Interviewer: The target is a nucleotidyltransferase domain-containing protein from an Omnitrophica bacterium.

Target sequence: MVGGIKGLKEAYLFGSYASNKMDSSSDIDLLAIGTHSVLELQRVIAKLQKDTGREFNVTNLSPKEFEAKKKDKGHFINSVFKTKIIRLV

Starting binder: SFRKAVIAVLLAEILGVDEDRRREVVEEAEEDASGEGIREFAREVRRNPGLARLLAEHPLARDFARRAARQYGEELEVEFLDAIRRAAQ

Designer: Every structure and binding effect discussed here is a computational prediction, not a measurement.

Interviewer: How does the binder fare with A8R+I14E+R22E?

Designer: Predicted binding is reduced. In the first helix, Glu14 brings a charge against the target's greasy Val44 and Leu48 and loses the backbone hydrogen bond Ile14 made with target Gly4. That is a plausible cause, though not isolated. Arg8 touches target Ile86 as alanine did, and position 22 makes no lasting contact either way.

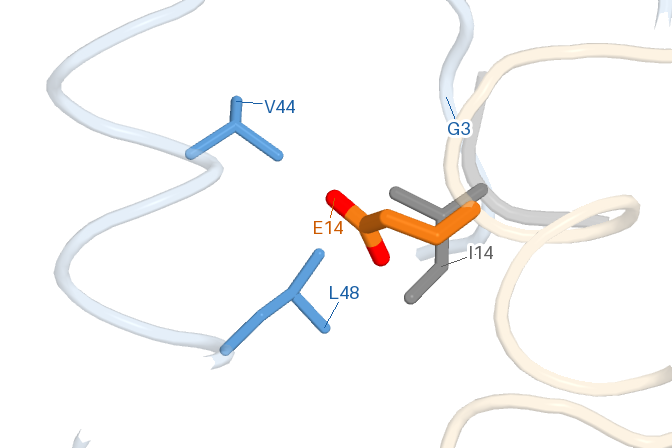
I14E beside target Gly3, Val44 and Leu48, with the old side chain gray, the new one orange and target residues blue. In every panel, a dashed line is a polar contact in that particular model; the text goes by what most predictions agree on, which may be fewer bonds.

Interviewer: What about L10M+R21H+G50V?

Designer: It ranks far worse. His21, in the second helix, removes a like-charge pairing with target Arg87 but gives up contact with target Leu88. Met10 only grazes the target, while Val50 settles against its Asp51. Backbone hydrogen bonds to target Gly4 and Asp51 disappear, which may matter more.

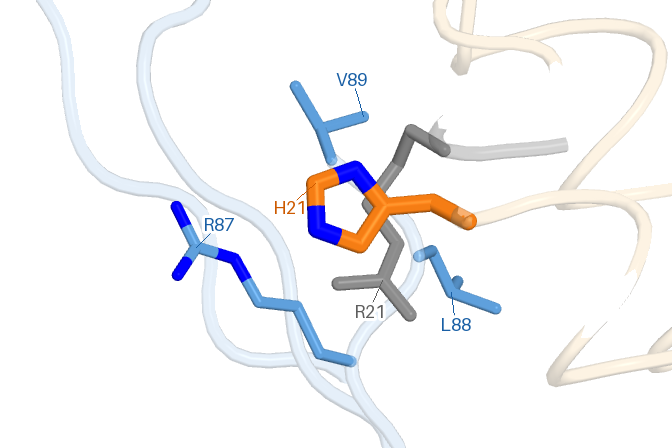
R21H with target Arg87, Leu88 and Val89.

Interviewer: And R53H?

Designer: Predicted binding is essentially unchanged. Arg53, in the fourth helix, only brushes target Asp51, so little seems lost when histidine makes no steady contact. The starting binder remains the working design.

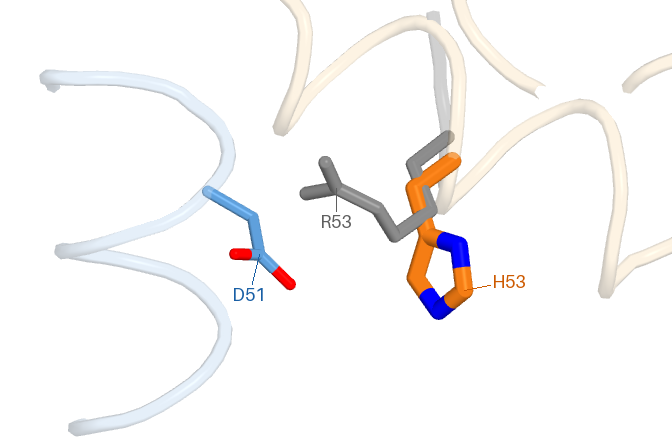
R53H near target Asp51.

Interviewer: What does E28D+D32R do?

Designer: Predicted affinity is higher, and this becomes the working design. Both positions, in the second helix, previously contributed little contact. Asp28 now forms a salt bridge with target Lys84. Arg32, despite lying near that same positive charge, packs against target Tyr17 and hydrogen bonds to its side chain and backbone. Binder Lys4 gains contacts too. Either edit could be responsible.

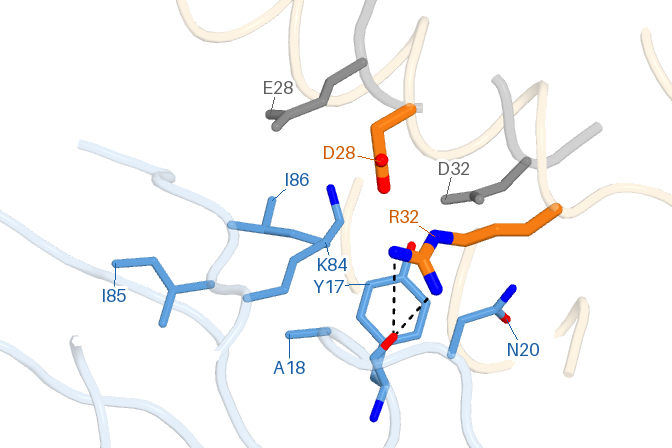
D32R and E28D with target Tyr17, Ala18, Asn20, Lys84, Ile85 and Ile86.

Interviewer: How about I14L?

Designer: It is predicted to be very harmful. Leucine keeps target Leu48 and adds Val44, but the backbone bond to target Gly4 goes, as do binder Lys4's bonds to target Ser16 and Ser25. Apparently being hydrophobic is not enough here, and shape matters too.

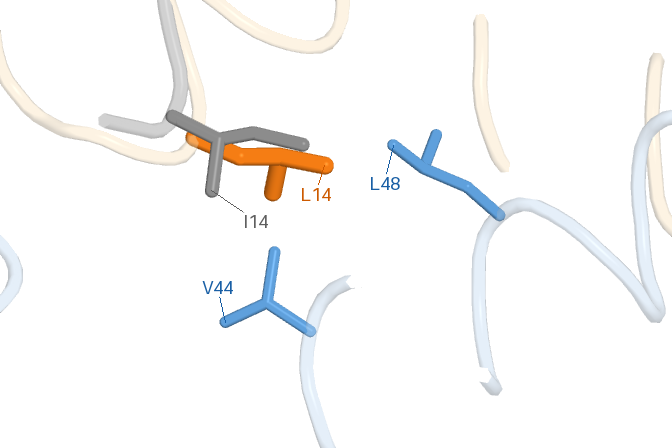
I14L against target Val44 and Leu48.

Interviewer: And I7A, in the same helix?

Designer: That ranks better and is carried forward. Alanine loses target Ile28 but still touches target Thr52, Arg54 and Phe56. Binder Leu10 now meets target Leu48, and binder Lys4 switches hydrogen-bond partners. The smaller side chain may let the helix seat more comfortably.

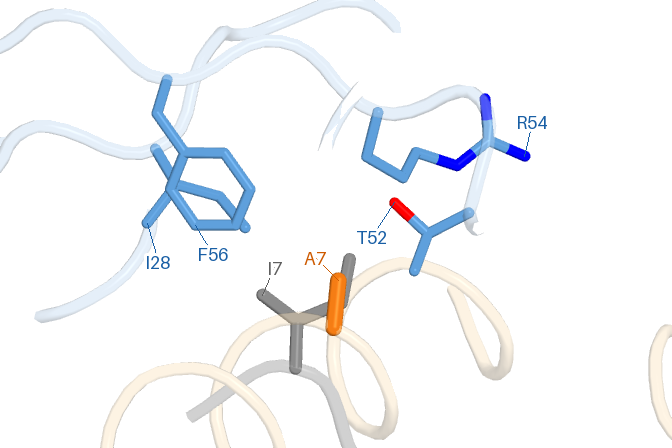
I7A among target Ile28, Thr52, Arg54 and Phe56.

Interviewer: What happens with D28R?

Designer: It is predicted to be harmless, with no gain either. In the working design, Asp28 rests on target Ile86 without its earlier salt bridge. Arginine keeps that contact despite nearby target Lys84, suggesting that charge matters little here. Asp28 stays.

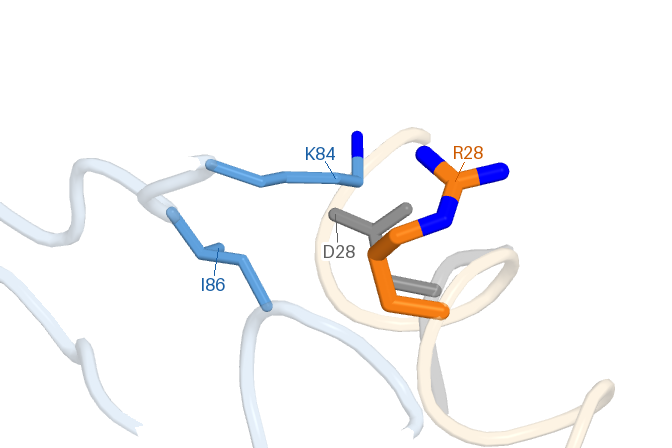
D28R beside target Lys84 and Ile86.

Interviewer: What of A12I+R21E+H58R?

Designer: Predicted binding is greatly reduced, and no reliable bound arrangement emerges. Ala12 sat against target Leu88, where isoleucine might be too bulky. Glu21 could in principle complement target Arg87, and His58 had no steady contact to lose. Without a trustworthy structure, the cause stays open.

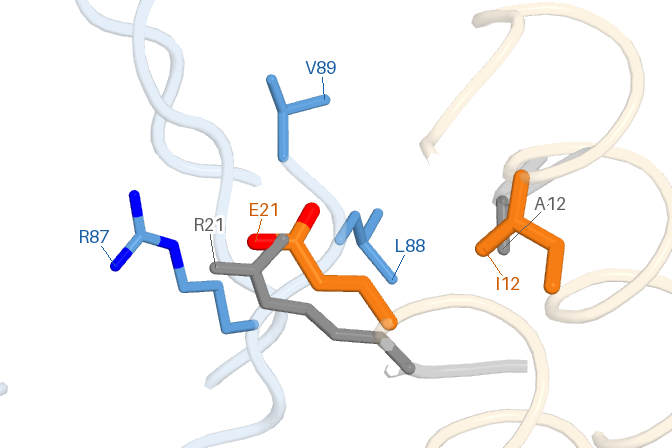
R21E and A12I with target Arg87, Leu88 and Val89.

Interviewer: And R3F+R32E?

Designer: It ranks about level, so neither edit is kept. Phe3 removes a positive charge beside target Arg54 and packs on it, Ile28 and Thr52. Glu32 trades arginine's bonds to the target's Tyr17 and Ala18 backbone for a salt bridge with Lys84. Gains and losses may cancel.

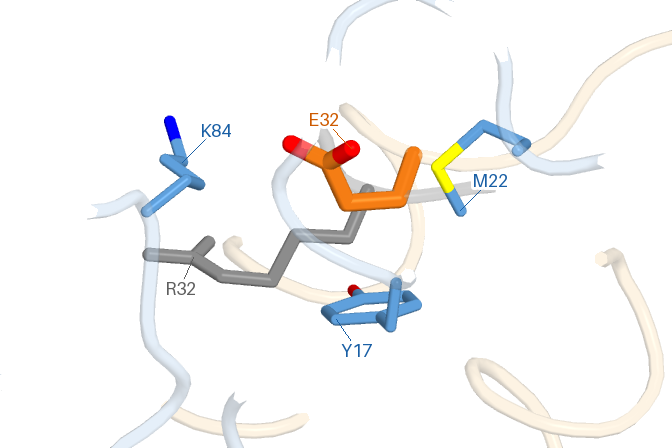
R32E with target Tyr17, Met22 and Lys84, the old binder overlaid on the new pose.

Interviewer: How does R3L+I14M+D28R fare?

Designer: Predicted binding is improved, making this the working design. Leu3 touches target Thr52 and removes the likely repulsion with Arg54. Flexible Met14 packs on target Val44 and Leu48 while preserving the Gly4 backbone bond. Arg28 hydrogen bonds to the backbone of target Ala18, which binder Arg32 releases. D28R alone made no difference, so the other edits, or the combination, probably account for the gain.

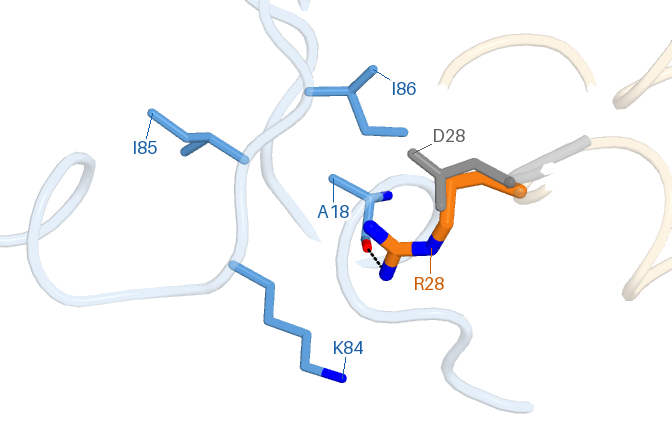
D28R with target Ala18, Lys84, Ile85 and Ile86.

Interviewer: What about A5I+A7V+E31F?

Designer: Predicted affinity is much lower. Ile5 and Phe31 find no steady partner. Val7 picks up target Ile28 but loses Thr52 and Arg54, and binder Leu11 comes away from target Leu30 and Phe56. Branching close to the backbone at position 7 may unseat the helix, consistent with alanine outranking isoleucine, though valine is not tested alone.

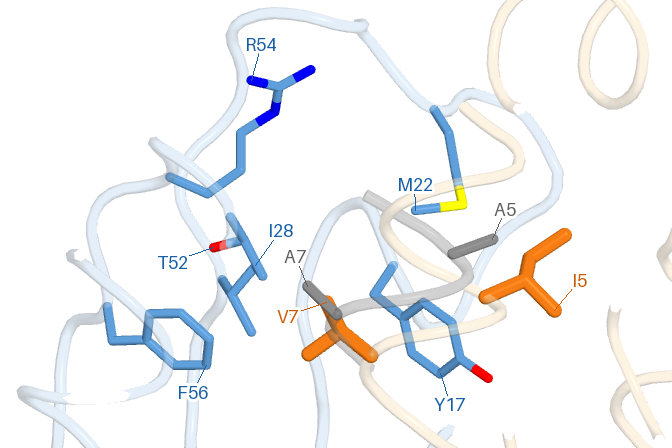
A7V and A5I with target Tyr17, Met22, Ile28, Thr52, Arg54 and Phe56.

Interviewer: And A7D?

Designer: Predicted binding is about unchanged, so alanine stays. Aspartate keeps alanine's partners and adds a salt bridge with target Arg54. The cost of partly burying a charge, or binder Leu11's lost contact with target Leu88, may offset that.

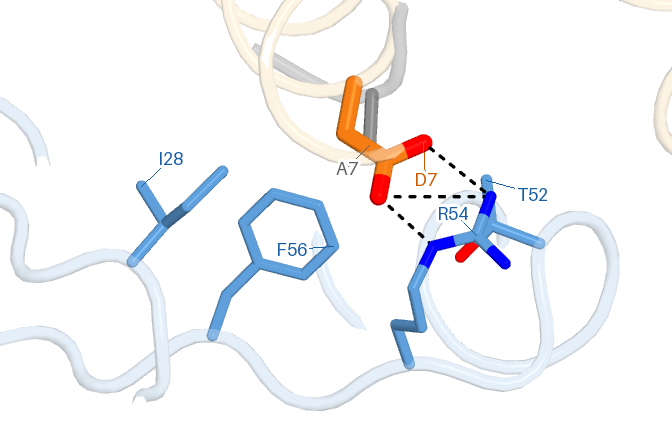
A7D among target Ile28, Thr52, Arg54 and Phe56.

Interviewer: What does A7D+M14Y+D18Y give?

Designer: It ranks far lower. Since A7D alone was neutral and position 18, in a loop, hardly touches the target, suspicion falls on Tyr14. Its ring reaches target Met1 and Lys47 as well as Val44 and Leu48, but the Gly4 backbone bond is lost, as with glutamate and leucine.

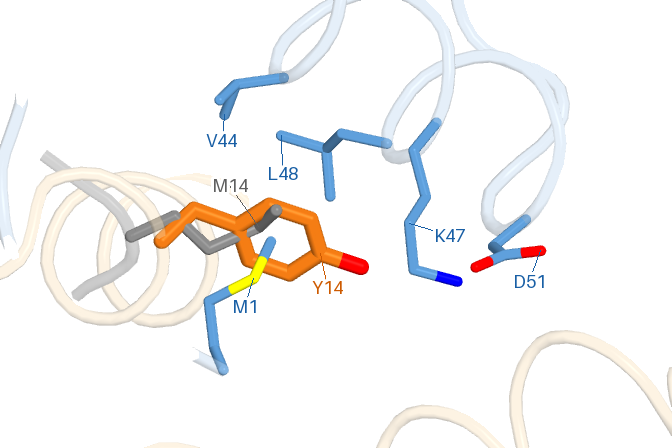
M14Y with target Met1, Val44, Lys47, Leu48 and Asp51.

Interviewer: And L15M+L54F?

Designer: The pair is predicted to be harmful. Met15 keeps target Leu8 and Leu30 but swaps Ile5 for Ala11. Phe54 adds target Leu48 to leucine's contacts with Lys47 and Asp51. Binder Arg28 loses its backbone bond to the target, but the contacts offer no clear explanation.

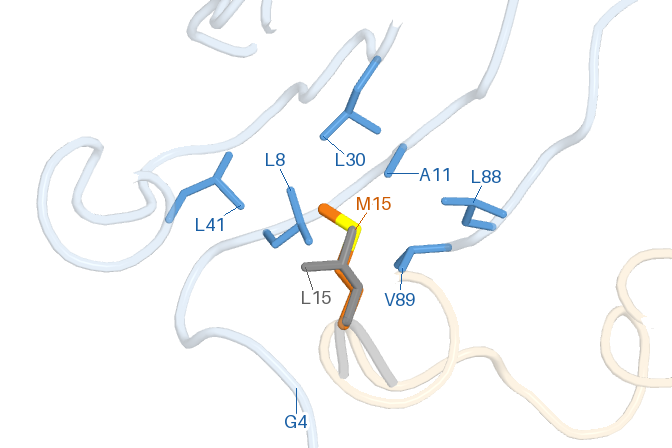
L15M with target Gly4, Leu8, Ala11, Leu30, Leu41, Leu88 and Val89.

Interviewer: How about A5M+L11Y?

Designer: It ranks much worse, with no dependable pose. Ala5 only skimmed target Tyr17, whereas Leu11 nestled among target Leu30, Leu48, Phe56 and Leu88. A larger ring with a polar hydroxyl probably fits that pocket poorly, although Met5 cannot be cleared.

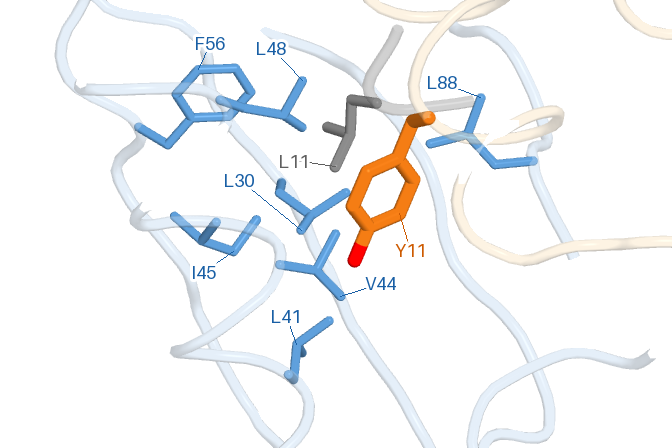
L11Y with target Leu30, Leu41, Val44, Ile45, Leu48, Phe56 and Leu88.

Interviewer: What happens with L51Q?

Designer: Predicted binding is sharply reduced. Leu51 scarcely touched the target, and glutamine gains hydrogen bonds to the backbone of target Asp51 and Thr52. Elsewhere, binder Leu15 loses target Leu30 and binder Arg28 loses its bond to Ala18. The local contacts don't explain the drop; perhaps leucine supports the binder's own fold.

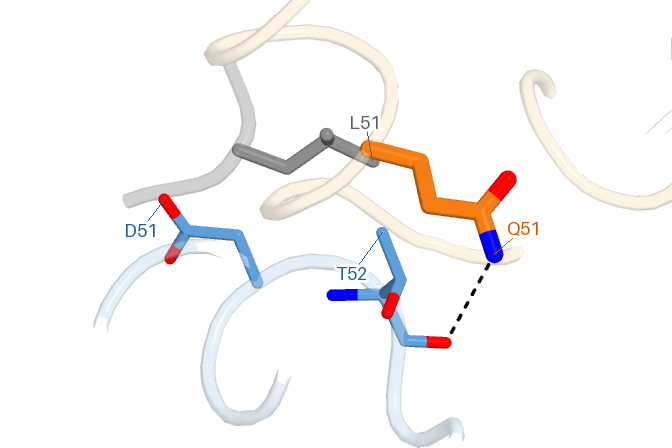
L51Q beside target Asp51 and Thr52.

Interviewer: And L11E+V17I?

Designer: Predicted affinity is far lower, and the binder sits differently. Glu11 abandons the hydrophobic pocket for a hydrogen bond with target Tyr17 and a salt bridge with Arg54. Ile17 lies on target Met22 and Ile86, whereas valine touched Leu88. The cost of burying a charge likely drives the move, though the edits are not separated.

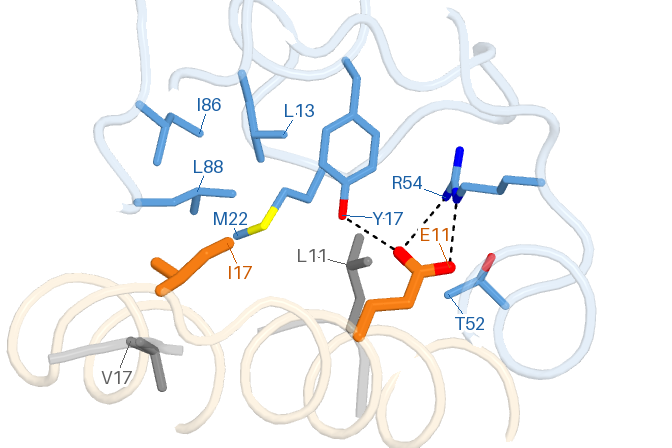
L11E and V17I with target Leu13, Tyr17, Met22, Thr52, Arg54, Ile86 and Leu88, the old binder overlaid on the new pose.

Interviewer: Which design is best overall?

Designer: The working design, carrying R3L+I7A+I14M+E28R+D32R relative to the start. It ranks far higher than the starting binder, and its interface is confidently predicted.

Final binder: SFLKAVAAVLLAEMLGVDEDRRREVVERAEERASGEGIREFAREVRRNPGLARLLAEHPLARDFARRAARQYGEELEVEFLDAIRRAAQ

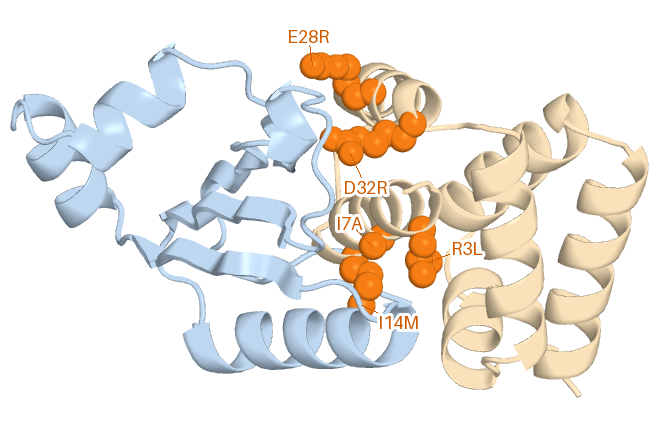
The final complex, with the target pale blue, the binder pale orange and side chains that differ from the start as orange spheres.

Interviewer: What does this target want from a binder?

Designer: The predictions favor a first helix that fits closely against the target's hydrophobic surface. Binder Leu11 fills the pocket of target Leu30, Leu48, Phe56 and Leu88, supported by binder Ala12 and Leu15. Position 7 does well with alanine and tolerates aspartate beside target Arg54. Position 14 suits methionine or isoleucine, which preserve the backbone bond to target Gly4.

Around that core, the best design has an uncharged residue at position 3, with Lys4, Arg28 and Arg32 hydrogen bonding to the target's backbone, although positions 28 and 32 appear to tolerate either charge.

The predictions argue against leucine at 14 and glutamine at 51. Less directly, from combined edits, they discourage tyrosine or glutamate at 11 and 14. They also disfavor side chains branched near the backbone at 7. Extra contacts alone are a poor guide, since several variants gain them and still rank lower.